Designing a minibinder against a DUF4136 domain-containing protein

A loop phenylalanine, flanked by a serine and an isoleucine, is the landmark of this site on the DUF4136 domain-containing protein of a Rhodothermaceae bacterium. Nearby, a target helix displays a row of arginines.

Target sequence: MKHLFCFLPLLLAGCVSTQNIPVEDRARTYDLDYDTVFDATVQMLAEQGFAITDAEKEEGIINTDYRAEDRIFSFISGPTRRKISALVSNAPDGTQILLNFDLQEFVDQSPGGGDGIYRSQALTPRVARRYYREFFDALEDYLPAE

Starting binder, 74 residues: DERELEDILDDFRQFLADFARRLRERIANAGGSAADIEEIKEFVYRDLYSAAEYFAQRLREALRNRRRRRRRRR

In silico complex, binder last:
């Protein structure tokens, strides 16, 4: 029993992202119509170099493929990549967009096998919140003034 | 700009977290040989040196930007 519990924490740590950013930092509501917010989000993502894999306006779903990122610490870690998911929905005071970033880093496993893999990137909460803030700031350049 | 300096500090904290994690992984995988210990030392020296150069560059640029904004304001 005790030995099984020791394995369980290790397995969970290997399978779970350490990023846990509250919805208030990943969502904004705009006093704009649904189609305006949805279309601006798709346009911005495309202009930032994301390949859109899903854009389902009726459901409010936008998904991208991974885009390679030139992370500031690339000299310390391997390449990084980002996939973005957005949910656009109606809210009492406008249109809400909720984001989720899937951030990964390439890890070279040379000693054991020579091939690297991508795994979840562990970001501090302050850096992760800054990434979401920067996205919304950029999105607001695509939105009409209210 | 206080936001730019705060971002530098946040990135430094991120580097420390990443460095600690990678160091822990290397220690956990080390066999204890002299070669293993030397590899860990090389990793530590390389990463800390690169970080020092990088953050010094970030600070110089932030101070240059502050001086440029002050000249524009008069």
């Amino acid at each position: 029993m005790k030995h099984l519990f020791c394995f369980l924490p290790l397995l969970l740590a290997g399978c779970v992202s350490t990023q846990n950013i509250p919805v208030e930092d990943r969502a904004r509501t705009y006093d704009l119509d649904y189609d305006t917010v949805f279309d601006a989000t798709v346009q911005m993502l495309a202009e930032q170099g994301f390949a859109i894999t899903d854009a389902e306006k009726e459901e409010g779903i936008i998904n991208t493929d991974y885009r390679a990122e030139d992370r500031i610490f690339s000299f310390i870690s391997g390449p990084t990549r980002r996939k973005i998911s957005a949910l656009v929905s109606n809210a009492p005071d406008g249109t809400q967009i909720l984001l989720n970033f899937d951030l990964q880093e390439f890890v070279d496993q040379s000693p054991g096998g020579g091939d690297g893999i991508y795994r979840s990137q562990a970001l501090t909460p302050r850096v992760a919140r800054r990434y979401y803030r920067e996205f919304f700031d950029a999105l607001e350049d695509y939105l009409p003034a209210e | 700009d206080e936001r730019e300096l705060e971002d530098i500090l946040d990135d430094f904290r991120q580097f420390l977290a990443d460095f600690a994690r990678r160091l822990r992984e290397r220690i956990a995988n080390a066999g204890g040989s002299a070669a293993d210990i030397e590899e860990i030392k090389e990793f530590v020296y390389r990463d800390l040196y690169s970080a020092a150069e990088y953050f010094a560059q970030r600070l110089r640029e932030a101070l240059r930007n502050r001086r440029r904004r002050r000249r524009r304001r008069r």

At the outset, the binder's first helix runs past the target's Arg126, Arg130 and Arg133, and both its first and second helices meet the target loop around Phe75. Structures and changes in binding alike come from a computational model, with nothing measured. Each trial mutates the best binder so far, called the reference.

Trial 1. Versus the starting reference, Asp36Leu with Val44Ala is predicted to bind better. Neither second-helix position had a steady target contact, and now Leu36 merely grazes target Pro111. The binder shifts, however, bringing its Arg26 and Phe43 against target Phe75 as its Tyr54 leaves that ring. The repositioning may explain the gain, though neither mutation can be credited alone. Both are carried forward.

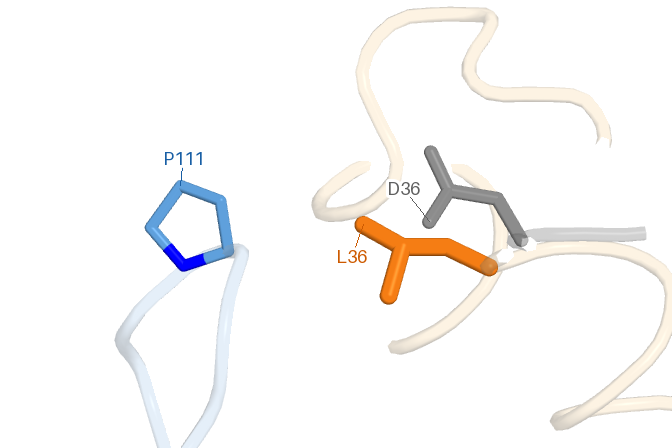
Asp36Leu near target Pro111, with the old binder laid onto the new pose, the old side chain gray, the new one orange and the target blue. Only one of the repeated predictions is pictured each time, with dashes for its possible hydrogen bonds; the discussion ignores those that don't recur across predictions.

Trial 2. If Arg13Val is applied, binding is expected to go up. In the first helix, Arg13 sat close to the similarly charged target Arg126, whereas valine only brushes target Thr124. Relief of repulsion is the likely benefit, even though binder Asp47 loses a hydrogen bond to the backbone of target Ile76. Val13 joins the reference.

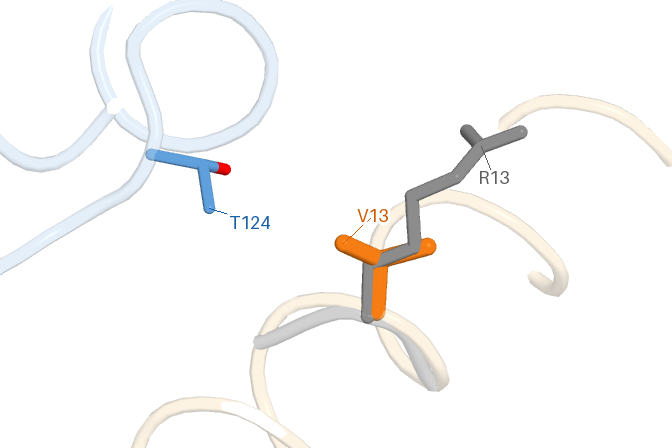
Arg13Val beside target Thr124.

Trial 3. With Asp11Ser, the modelled binder holds the target far less firmly. A first-helix salt bridge to target Arg130 becomes a hydrogen bond, and the binder's Phe15, Asp18 and Phe19 lose loop contacts while its Arg22 and Arg26 gain some. A neutral hydroxyl seems a poor substitute for the charge, and Asp11 stays.

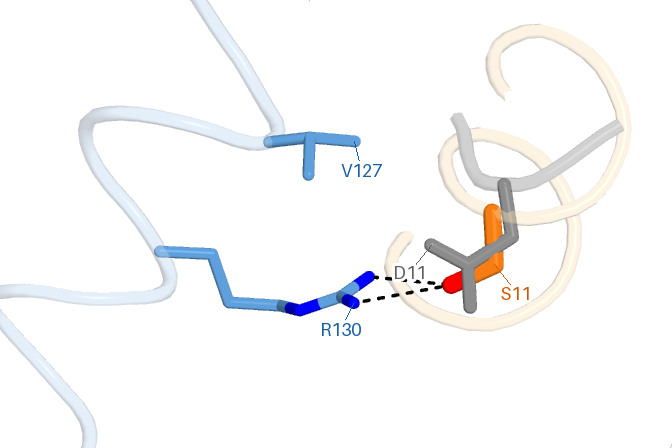
Asp11Ser with target Val127 and Arg130.

Trial 4. The mutation considered here is Arg3Phe: predicted binding worsens sharply. Arg3, early in the first helix, rested against target Arg133 despite their like charges, while phenylalanine finds no steady partner. The pose moves, and binder Asp7 loses its salt bridge to that arginine. Removing an apparent repulsion can evidently cost more than it saves, so Arg3 remains.

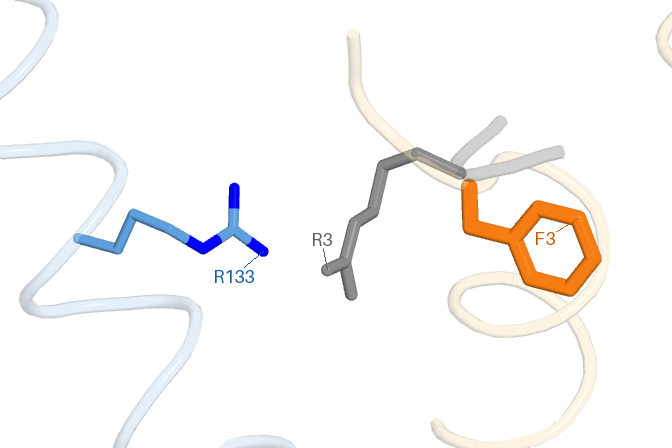
Arg3Phe beside target Arg133.

Trial 5. For Arg21Asp, the computed binding outlook is strongly negative. Arg21, in the first helix, lay near the positive target Arg119, yet aspartate forms no salt bridge there and only skims target Leu12. The binder shifts, and its Asp18, Phe19 and Leu23 lose their packing against the loop, probably outweighing new contacts elsewhere. The mutation is dropped.

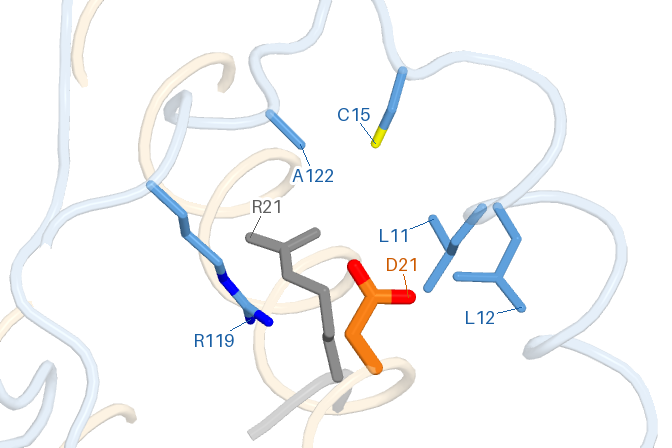
Arg21Asp among target residues including Leu12 and Arg119.

Trial 6. Compared with the reference, Asp47Glu binds better in the model. This second-helix residue still lies against target Phe73 and Phe75 but gives up hydrogen bonds to the backbone of target Ser74 and Phe75. Binder Arg26 picks up a bond to the Ser74 backbone. The longer acid may suit the loop better, although the contacts do not clearly explain the gain. Glu47 is kept.

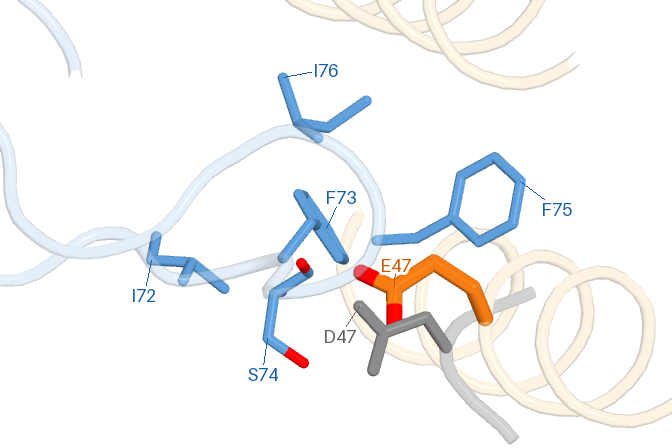
Asp47Glu against the target loop from Ile72 to Ile76.

Trial 7. If Phe19Arg is introduced, binding is predicted to fall steeply. Phe19 packed from the first helix against target Phe75. The mutant cannot be placed reliably on the target, so its contacts are unknown, but a charged group is plausibly costly where two hydrophobic rings met. Phe19 is retained.

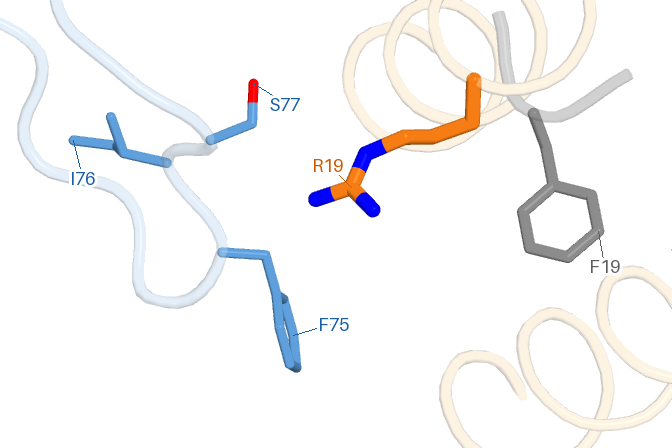
Phe19Arg with target Phe75, Ile76 and Ser77.

Trial 8. With Glu6Trp, the binder is expected to hold the target about as firmly. Either side chain at this first-helix position makes only glancing contact with target Arg126. A large ring apparently adds little when it has so little surface to cover, and the reference is unchanged.

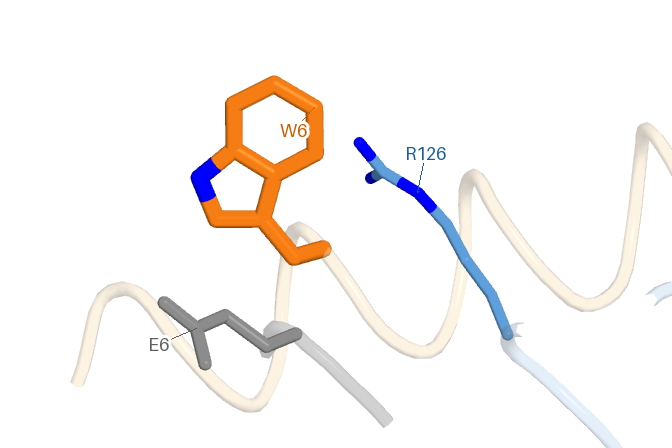
Glu6Trp beside target Arg126.

Trial 9. Here the mutations are Gln14Met and Tyr54Trp: computed binding worsens greatly. Gln14, in the first helix, hydrogen-bonded to target Thr124 and to the backbone of target Ala122 and Thr124. Methionine preserves the packing but none of those bonds. In the second helix, Trp54 keeps target Phe73 and trades Ile72 for Phe75, and the pose shifts. The lost bonds are a plausible cause, but the two effects cannot be separated. Neither mutation is kept.

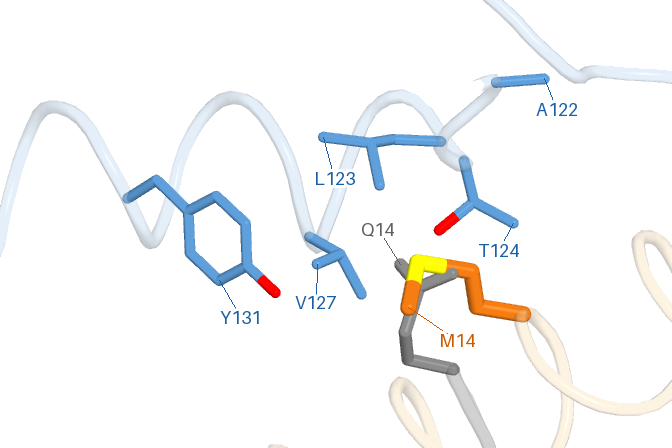
Gln14Met among target Ala122, Leu123, Thr124, Val127 and Tyr131.

Trial 10. For Phe43Leu with Ala51Gly, the predicted outlook is much weaker binding. Both second-helix side chains shrink: Leu43 keeps target Phe75 but loses Ser74, and Gly51 scarcely reaches target Phe73, where alanine packed. Thinner packing and glycine's tendency to loosen helices could both contribute. The pair is set aside.

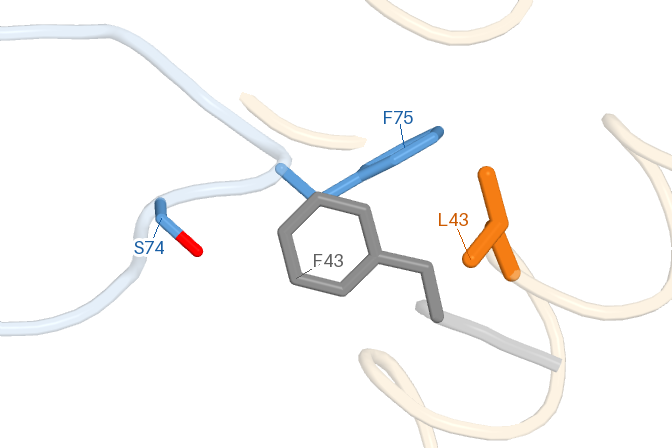
Phe43Leu beside target Ser74 and Phe75.

Trial 11. Versus the reference, Glu47Ile is predicted to bind worse. Isoleucine stays on target Phe75 but exchanges Phe73 for Ile76, while the binder's Asp18, Arg22 and Arg26 lose loop contacts. Even among hydrophobic neighbours, this position seems to prefer glutamate's reach to the shorter aspartate or isoleucine. Glu47 stays.

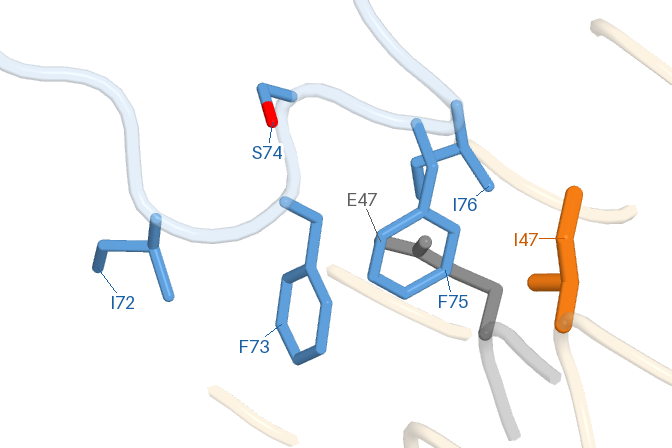
Glu47Ile against target residues Ile72 to Ile76.

Trial 12. If Asp7Gln and Asp11Gln are applied together, modelled binding drops sharply. Both first-helix aspartates formed salt bridges with target Arg130, and Asp7 also paired with target Arg133. No trustworthy pose emerges for the mutant. Neutralizing these partners of the arginines is the likely problem, though each mutation's share is unknown. Both are discarded.

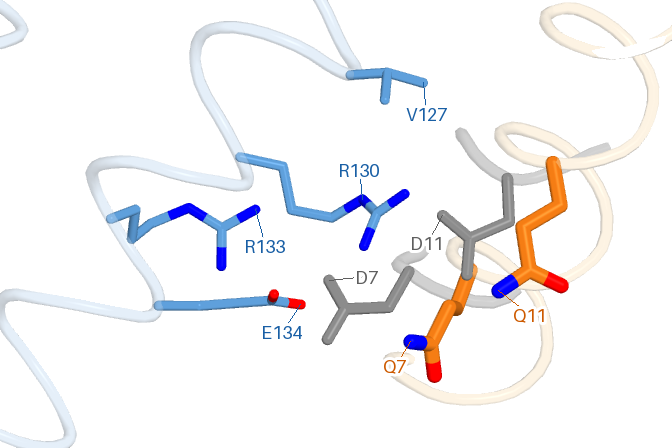
Asp7Gln and Asp11Gln with target Val127, Arg130, Arg133 and Glu134.

Trial 13. With Asp7Asn and Arg24Leu, the binder is predicted to hold the target less firmly. Asn7 retains the packing and backbone hydrogen bond with target Arg130 but loses the salt bridges to target Arg130 and Arg133. Farther along the first helix, Leu24 only brushes target Leu12, where arginine packed. This again suggests that charge matters at position 7, without isolating it. The reference stands.

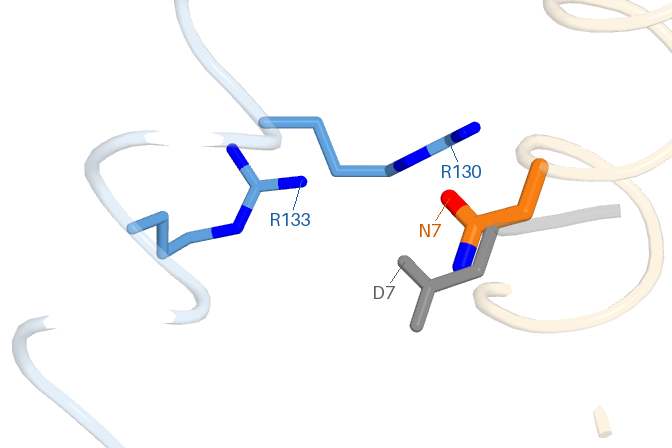
Asp7Asn beside target Arg130 and Arg133.

Trial 14. This trial concerns Phe43Tyr: predicted binding holds about level. Tyrosine keeps the packing against target Ser74 and Phe75 and adds hydrogen bonds to both. Meanwhile, binder Arg26 loses its bond to the Ser74 backbone, and binder Arg3 its salt bridge to target Asp137. Gains and losses may cancel, and Phe43 remains.

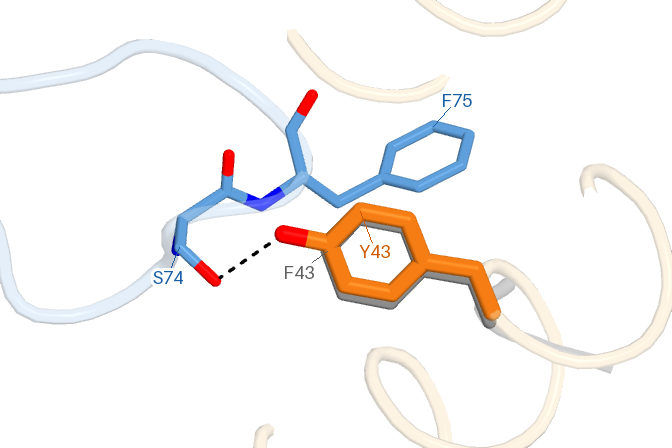
Phe43Tyr with target Ser74 and Phe75.

Trial 15. For Arg22Ala, the computed binding outlook is roughly neutral. Alanine still packs from the first helix against target Phe75 and Ile76. It gives up a hydrogen bond to the Ile76 backbone but also removes a positive charge near target Arg119, perhaps an even trade. The mutation is not adopted.

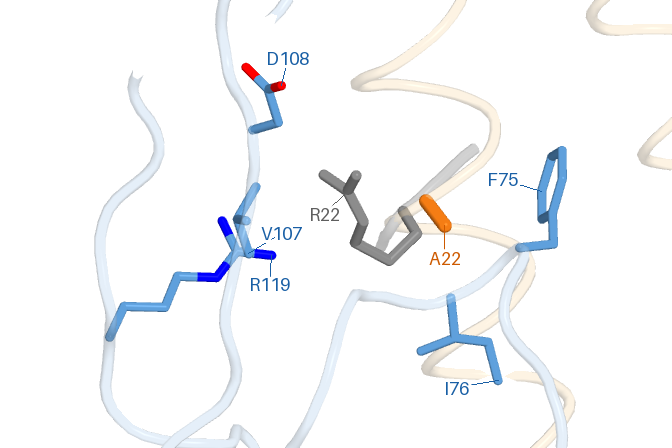
Arg22Ala among target residues including Phe75, Ile76 and Arg119.

Trial 16. Against the reference, Arg21Tyr binds far worse in the model. In this reference, Arg21 forms a salt bridge with target Glu105. Tyrosine instead lies against target Leu12 and Arg119, and the binder's Asp18 and Phe19 lose loop contacts. The new packing apparently cannot replace what arginine provides, so Arg21 stays.

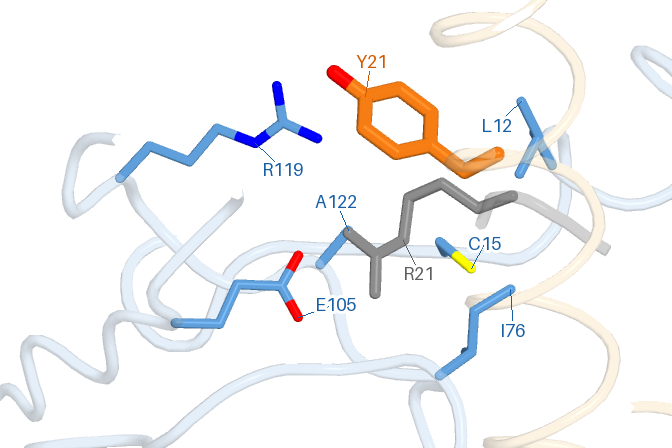
Arg21Tyr among target residues including Leu12, Glu105 and Arg119.

Trial 17. If Arg21Glu is applied, binding is expected to go down steeply. Glutamate rests on target Leu12, losing the bridge to target Glu105 without gaining one to Arg119. As with aspartate and tyrosine, the result suggests that arginine's positive charge and reach suit this spot. The mutation is dropped.

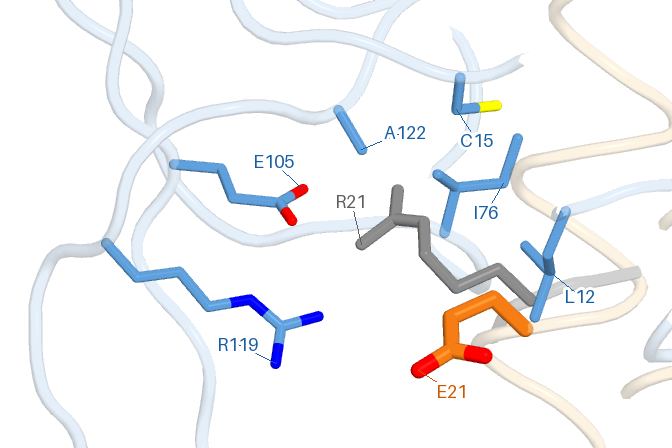
Arg21Glu among target residues including Leu12, Glu105 and Arg119.

The best design overall comes from trial 6 and carries Arg13Val, Asp36Leu, Val44Ala and Asp47Glu. It is predicted to bind far better than the start, and its interface is modelled with confidence.

Final sequence: DERELEDILDDFVQFLADFARRLRERIANAGGSAALIEEIKEFAYRELYSAAEYFAQRLREALRNRRRRRRRRR

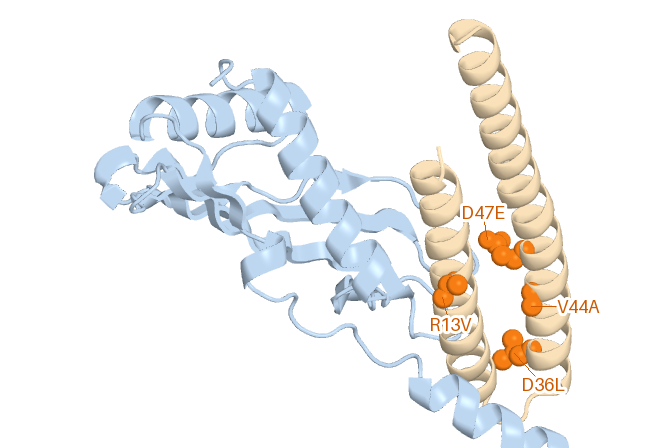
The final complex, with the target pale blue, the binder pale orange and side chains that differ from the start as orange spheres.

The predictions favor a binder that encloses the target's Phe73 and Phe75 while pairing acids with its arginine-rich helix. At the loop, they favor binder Phe19, an aromatic ring at 43 and glutamate at 47. Facing target Arg130 and Arg133, they favor aspartate at binder position 11 and probably at 7. Binder Gln14, Ala51 and Tyr54 also look worth preserving, as do Leu36 and Ala44, though that evidence comes only from paired mutations.

Like charges need judging one by one: the model prefers valine to arginine at binder position 13, yet favors arginine at 3 and 21, where the final design pairs them with target Asp137 and Glu105. Binder positions 6 and 22 tolerate the replacements tried. The predictions argue against neutralizing the acids that face target Arg130, replacing binder Phe19 with a charged residue, or thinning the second helix's packing against the loop.